Engineer: The target is a phage tail assembly protein from Burkholderiaceae.

Target sequence: MDSNVDSNVASDATDRVDSVTIRLNYPATFDGVVRDTLTLRRPKVRDMRAAQKIAPGDEEGQELAIFAALAGVSPNDLEGMDLGDYHRVQDAYFRLTSAGKNQPENAQGAGKAAA

Starting nanobody sequence: QVQLVESGGGLVQAGGSLRLSCAASGLTFSNYVTAWFRRAPGKEREFVAAIGGYGDHTYYADSVKGRFTISRDHAKNTVSLQMNSLRPEDTAVYYCAAVHLIYIVNPGSPEGWDYWGQGTRVTVSA

Co-folded model of the target and the binder:
């Protein structure tokens, strides 16, 4: 069982999602090692800044750079993944960045709603 | 030139249902996280629901969970909000919003979204 993946993180008042593990349908090679899983940590501001420097104006390149940083792999190795498995990495990123949005003290207390 | 256009708003009696749709031009929803927000008269915009690009992972505000369903149609490049068991407090202007997947930080906060529609009005009568 993947201990880092919950069906509803917002209903677990004690913890936020710290990482997501993806089980690859098509094992791929990362740093010369065939793996059938990838684990993404939560993104930080520095990850976004680094991606913007690596691939300015290139959202696809920025995405590869961020995912590579979060999974601890190279961007070139991510490009060797099955496309369906890559889409599952995209979903994992969304789950990581959306954790906690339903909590009472989340973004509504920090961000003003009025434009 | 991204444009988001909401449709499907209207007047409905409490307990009824309504389906909102958001169509995009200038972007493909599959690379974007899409959300619905709403603004009741005299209140701030509040988060309703969000959906990822491919994996169909969804999030809902507690006030709508179990009653509303957000969904995506990749072929039509649309995102929909099915609203069931409507209540007078659901009366609001509903907005579609989108942001590229990697830029999403605080999905519950309106400031985290780059593209917005003009909104569609939903009125739920008692």
């Amino acid at each position: 069982m993947d201990s880092n993946v919950d069906s509803n993180v917002a209903s677990d008042a004690t913890d936020r999602v710290d990482s997501v593990t993806i089980r690859l349908n098509y094992p791929a090679t990362f740093d010369g090692v065939v793996r059938d899983t990838l684990t993404l940590r939560r993104p930080k501001v520095r990850d976004m800044r680094a991606a913007q420097k690596i691939a300015p104006g290139d959202e696809e390149g920025q995405e590869l750079a961020i995912f590579a940083a979060l999974a601890g792999v190279s961007p070139n190795d991510l490009e060797g993944m099955d496309l369906g498995d890559y889409h599952r990495v995209q979903d994992a990123y969304f789950r990581l960045t959306s954790a906690g949005k339903n909590q009472p003290e989340n973004a509504q207390g920090a961000g003003k709603a009025a434009a | 030139q991204v444009q988001l256009v909401e449709s499907g708003g209207g007047l409905v009696q409490a307990g009824g249902s309504l389906r909102l749709s958001c169509a995009a031009s200038g972007l493909t929803f599959s690379n974007y996280v899409t959300a619905w927000f709403r603004r009741a008269p005299g209140k701030e915009r509040e988060f309703v629901a969000a959906i990822g690009g491919y994996g169909d992972h969804t999030y809902y505000a507690d006030s709508v969970k179990g009653r509303f369903t957000i969904s995506r149609d990749h072929a039509k490049n649309t995102v929909s909000l099915q609203m069931n068991s409507l209540r007078p407090e659901d009366t609001a202007v509903y907005y579609c919003a989108a942001v590229h997947l990697i830029y999403i930080v605080n999905p519950g906060s309106p400031e985290g979204w780059d593209y917005w529609g003009q909104g569609t009005r939903v009125t739920v009568s008692a």

Analyst: All structures and effects discussed here are computed predictions, and real binding may differ.

Engineer: Numbering each chain sequentially, what does I51→N + D56→T do in the binder's CDR2?

Analyst: I51 only grazes target F94, and D56 grazes target D91. The pair is predicted to be harmless, with no gain, so the start stays. The binder shifts and T56 hydrogen-bonds to target D91, apparently adding little.

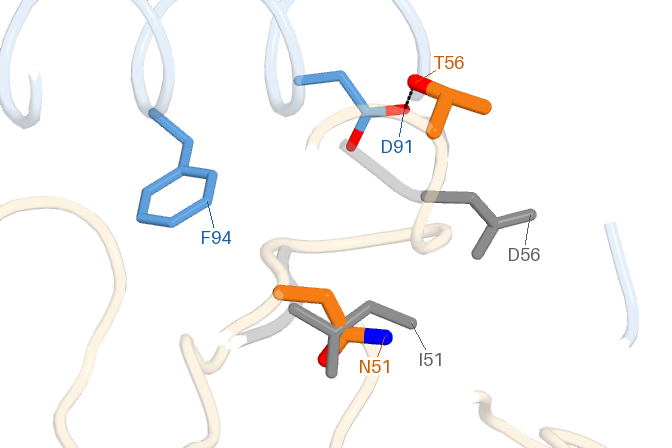
I51→N + D56→T near target D91 and F94, with the old binder overlaid on the new pose, old side chains gray, new ones orange and target residues blue. Only one of the repeated predictions is pictured each time, with dashes for its possible hydrogen bonds; the description keeps to bonds found in a majority of the models.

Engineer: And G52→F + D56→Y, at two positions that just brush target F94 and D91?

Analyst: The prediction is essentially unchanged. F52 lies against target Q90, D91 and F94, but binder Y59 leaves target S98, so gains and losses may cancel.

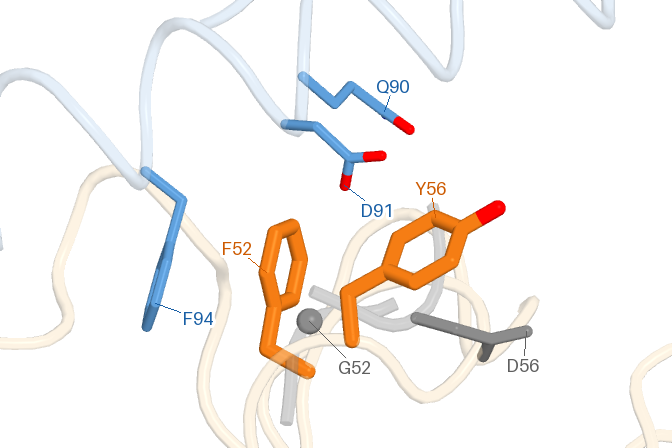
G52→F + D56→Y beside target Q90, D91 and F94.

Engineer: What about Y54→W + I104→Q?

Analyst: Y54 rests on target H87, and I104, in CDR3, on target F94 and T97. This variant comes out neutral. W54 keeps H87 and hydrogen-bonds to target Q90, while Q104 bonds to target T97 and S98. Polar contacts may compensate for lost hydrophobic packing.

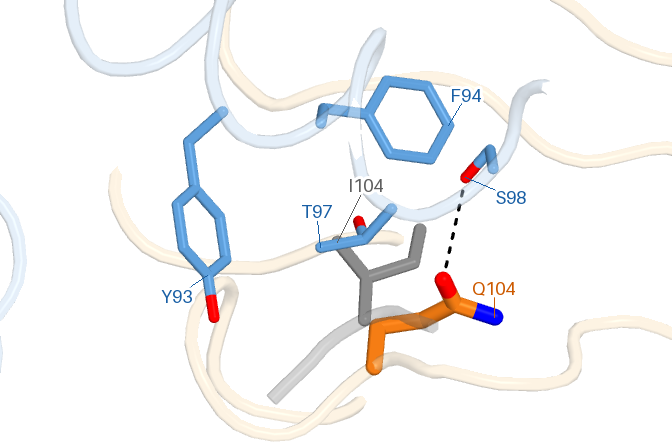
I104→Q with target F94, T97 and S98.

Engineer: How does Y54→P + P110→A fare?

Analyst: It replaces the ring on target H87 and a CDR3 proline touching target A113. It is predicted to be very harmful, and the binder cannot be placed reliably. Proline at 54 might distort CDR2, or losing it at 110 might loosen CDR3.

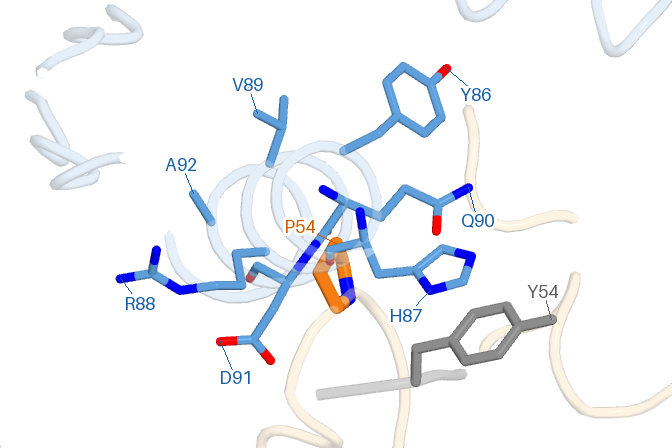
Y54→P overlaid on the earlier pose, near target H87, Q90 and D91.

Engineer: What happens with H100→K + G108→Y in CDR3?

Analyst: H100 sits against target E59, while G108 scarcely reaches target K101 and A107. The pair is predicted to be helpful and becomes the best design so far. K100 forms a salt bridge with E59, and Y108 hydrogen-bonds to the backbone of target S98. Lysine is more consistently positive than histidine, which probably suits the glutamate, though either substitution could supply the gain.

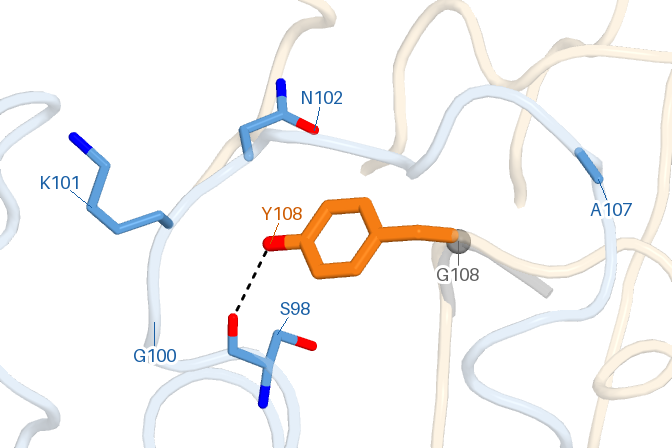
G108→Y near target S98, K101 and A107.

Engineer: Building on that, what of L101→H + I102→N?

Analyst: L101 contacts target Q90, Y93 and F94. I102 contacts target Q62, E63 and Y93, and its backbone bonds to Y93. Replacing both is predicted to be severely harmful, leaving no dependable binding arrangement. Polar side chains probably fit poorly where these hydrophobic ones nestle against the target's helices.

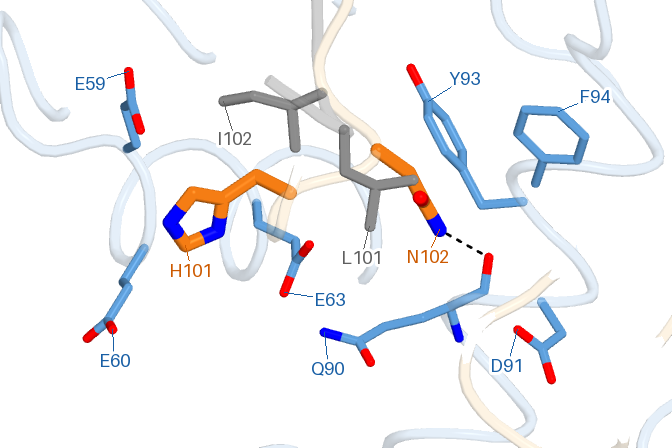
L101→H + I102→N with target E63, Q90, Y93 and F94.

Engineer: And T58→A + W113→Y, in CDR2 and CDR3?

Analyst: Neither original residue touches the target consistently. The variant is predicted to be very helpful and is now the best design so far. The new residues make no stable contact either, so direct contacts don't explain it. The binder repositions, with Y54 gaining target Q90, Y59 gaining target A99 and H57 hydrogen-bonding to target D91, while the backbone at 54 and 55 releases D91. An indirect effect on loop shape is possible.

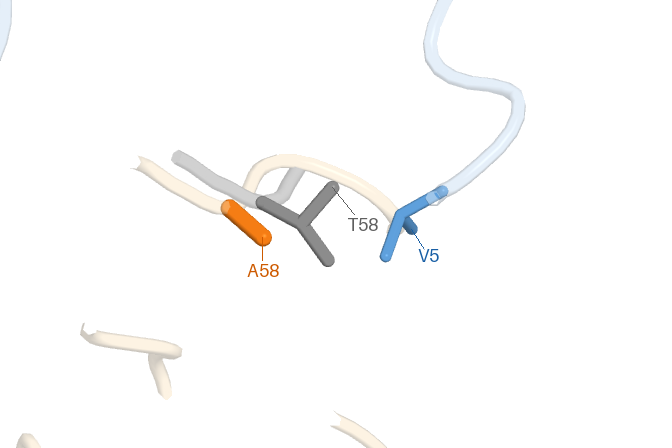
T58→A with target V5.

Engineer: From this design, what does H57→N + I104→E do?

Analyst: Besides bonding to target D91, H57 lies on target F94 and R95, while I104 touches target T97. The predicted effect is strongly harmful, with no trustworthy placement. Losing the histidine ring could be responsible, as could partly burying a charge at 104.

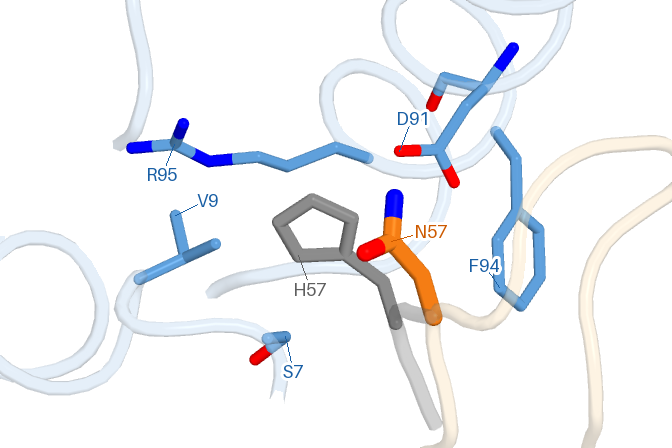
H57→N overlaid on the earlier pose, near target D91, F94 and R95.

Engineer: How about I104→V + Y108→N?

Analyst: I104 meets target T97, and Y108 now leans on target S98 and Q103, retaining its hydrogen bond. This is predicted to be harmful. V104 still reaches T97, but N108 only skims target N102. That suggests the missing tyrosine matters, although the pair doesn't isolate it.

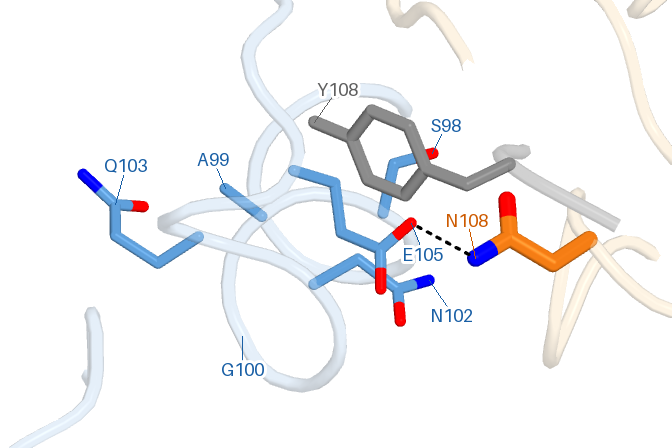
Y108→N near target S98, N102 and Q103.

Engineer: And G52→V + I104→M, where glycine grazes target F94 and isoleucine touches target T97?

Analyst: It is predicted to be harmless but no better, so it isn't kept. V52 contacts target Q90 and F94, and M104 spans target F94, T97 and S98. Binder H57 loses its contacts, however, perhaps offsetting the added packing.

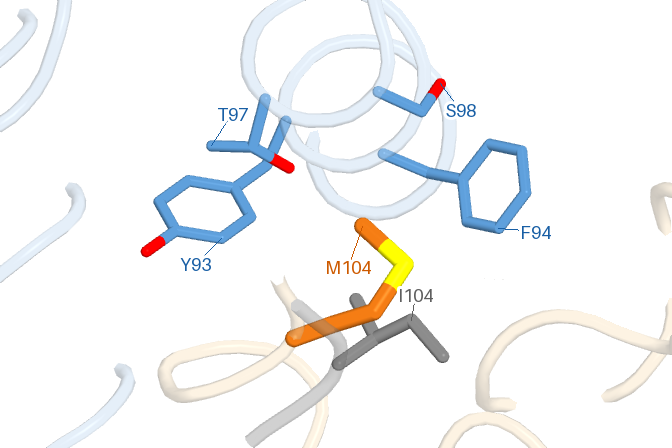
I104→M beside target F94, T97 and S98.

Engineer: What comes of H57→Q + P107→Q?

Analyst: H57 engages target D91, F94 and R95, and P107 rests on target S98. A large harmful effect is predicted. Q57 bonds to the backbone of D91 and loses R95, while Q107 keeps S98 and bonds to the backbone of target A99. Flexible glutamines may hold the loops less precisely than the rings they replace.

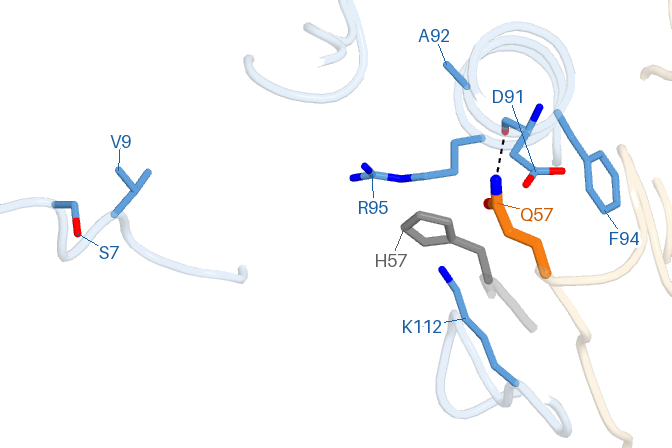
H57→Q with target D91, F94 and R95.

Engineer: What about V33→L + H57→L, changing that same histidine and the CDR1 valine on target F94?

Analyst: This too is predicted to be very harmful. Both leucines touch F94, and L57 also meets target R95 and P104, but its side chain cannot hydrogen-bond to target D91. Packing alone may not replace histidine, or the larger L33 may displace the binder.

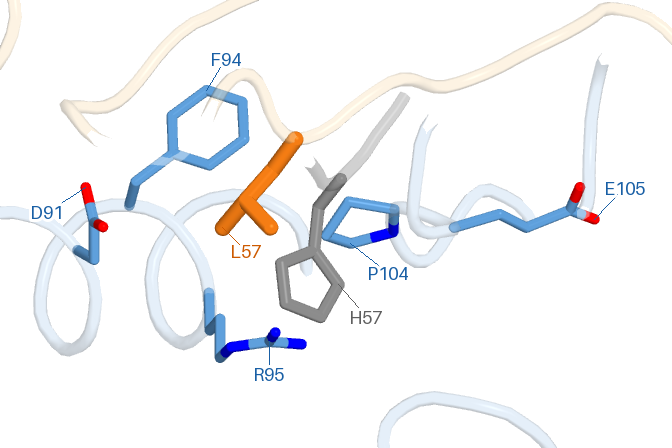
H57→L near target D91, F94, R95 and P104, with the old binder overlaid on the new pose.

Engineer: And Y54→T + Y59→T in CDR2?

Analyst: Y54 covers target H87 and Q90, and Y59 covers target F94, S98 and A99. The variant is predicted to be markedly harmful. T54 hydrogen-bonds to target Q90 and D91, but T59 keeps only S98, and binder H57 loses its bond to D91. The new bonds seemingly cannot make up for the lost aromatic surface.

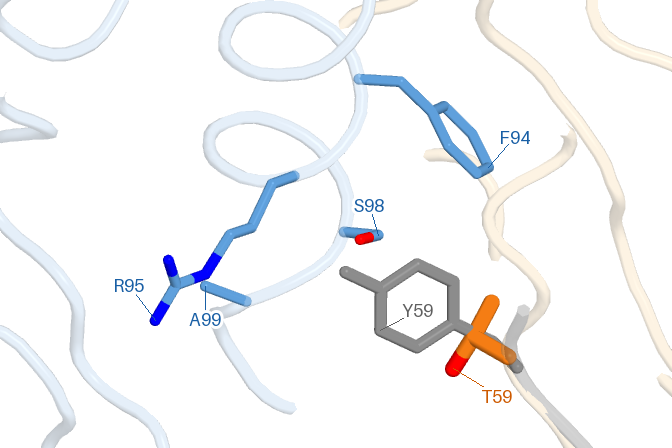
Y59→T beside target F94, S98 and A99.

Engineer: How does D56→R + I102→Y do?

Analyst: D56 hardly touches target D91, whereas I102 fits among target Q62, E63, I66, F67 and Y93. The prediction is highly harmful. R56 makes a salt bridge with D91 but approaches the positive target R88. Y102 bonds to Q62 and loses F67, while binder Y103 loses its own bond to Q62. Charge repulsion and crowding are both plausible causes.

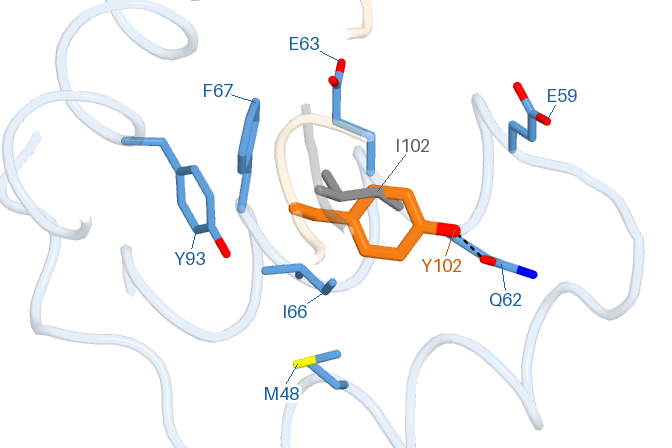
I102→Y among target Q62, E63, I66, F67 and Y93.

Engineer: What about Y103→L + I104→L?

Analyst: Y103 lies against target M48 and E59 and bonds to target Q62, while I104 touches target T97. Together the substitutions are predicted to be very harmful. L104 reaches target F94 and T97, but L103 makes only glancing contacts, and binder I102 loses its packing on target Y93. Leucine at 103 probably lacks the necessary reach and hydroxyl.

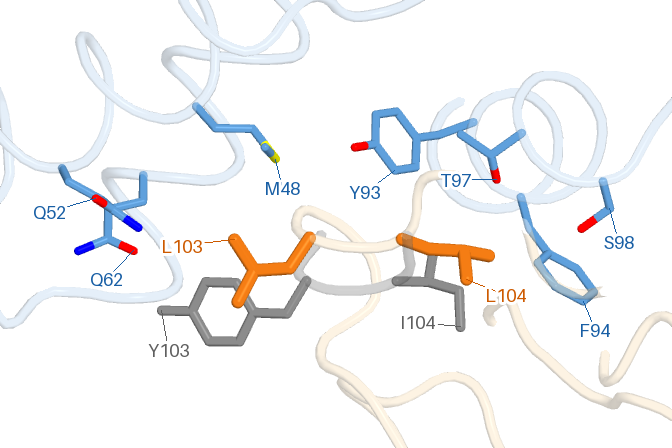
Y103→L + I104→L near target M48, Q62, Y93, F94 and T97.

Engineer: Which design is best overall?

Analyst: The one carrying T58→A + H100→K + G108→Y + W113→Y, which ranks far above the start and has a confidently predicted interface.

Its sequence: QVQLVESGGGLVQAGGSLRLSCAASGLTFSNYVTAWFRRAPGKEREFVAAIGGYGDHAYYADSVKGRFTISRDHAKNTVSLQMNSLRPEDTAVYYCAAVKLIYIVNPYSPEGYDYWGQGTRVTVSA

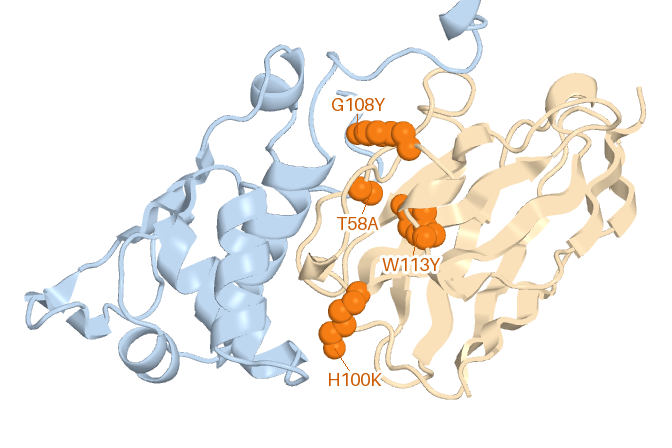
The final complex, with the target pale blue, the binder pale orange and side chains that differ from the start as orange spheres.

Engineer: What does this target want from a binder?

Analyst: In CDR3, the predictions favor hydrophobic L101 and I102 around target Y93, and tyrosines at 103 and 108 that both pack and hydrogen-bond. They also favor a positive side chain at 100, facing target E59. In CDR2, they favor histidine at 57 against target D91, F94 and R95, flanked by aromatics at 54 and 59. Binder A58 and Y113 are favored together despite lacking steady contacts.

Binder positions 52, 56 and 104 tolerate some changes without benefit. The predictions argue against making 101 and 102 polar, replacing H57, shrinking the contacting tyrosines, or combining bulk at 102 with a positive charge near target R88. Since all substitutions come in pairs, each single-position preference remains an inference.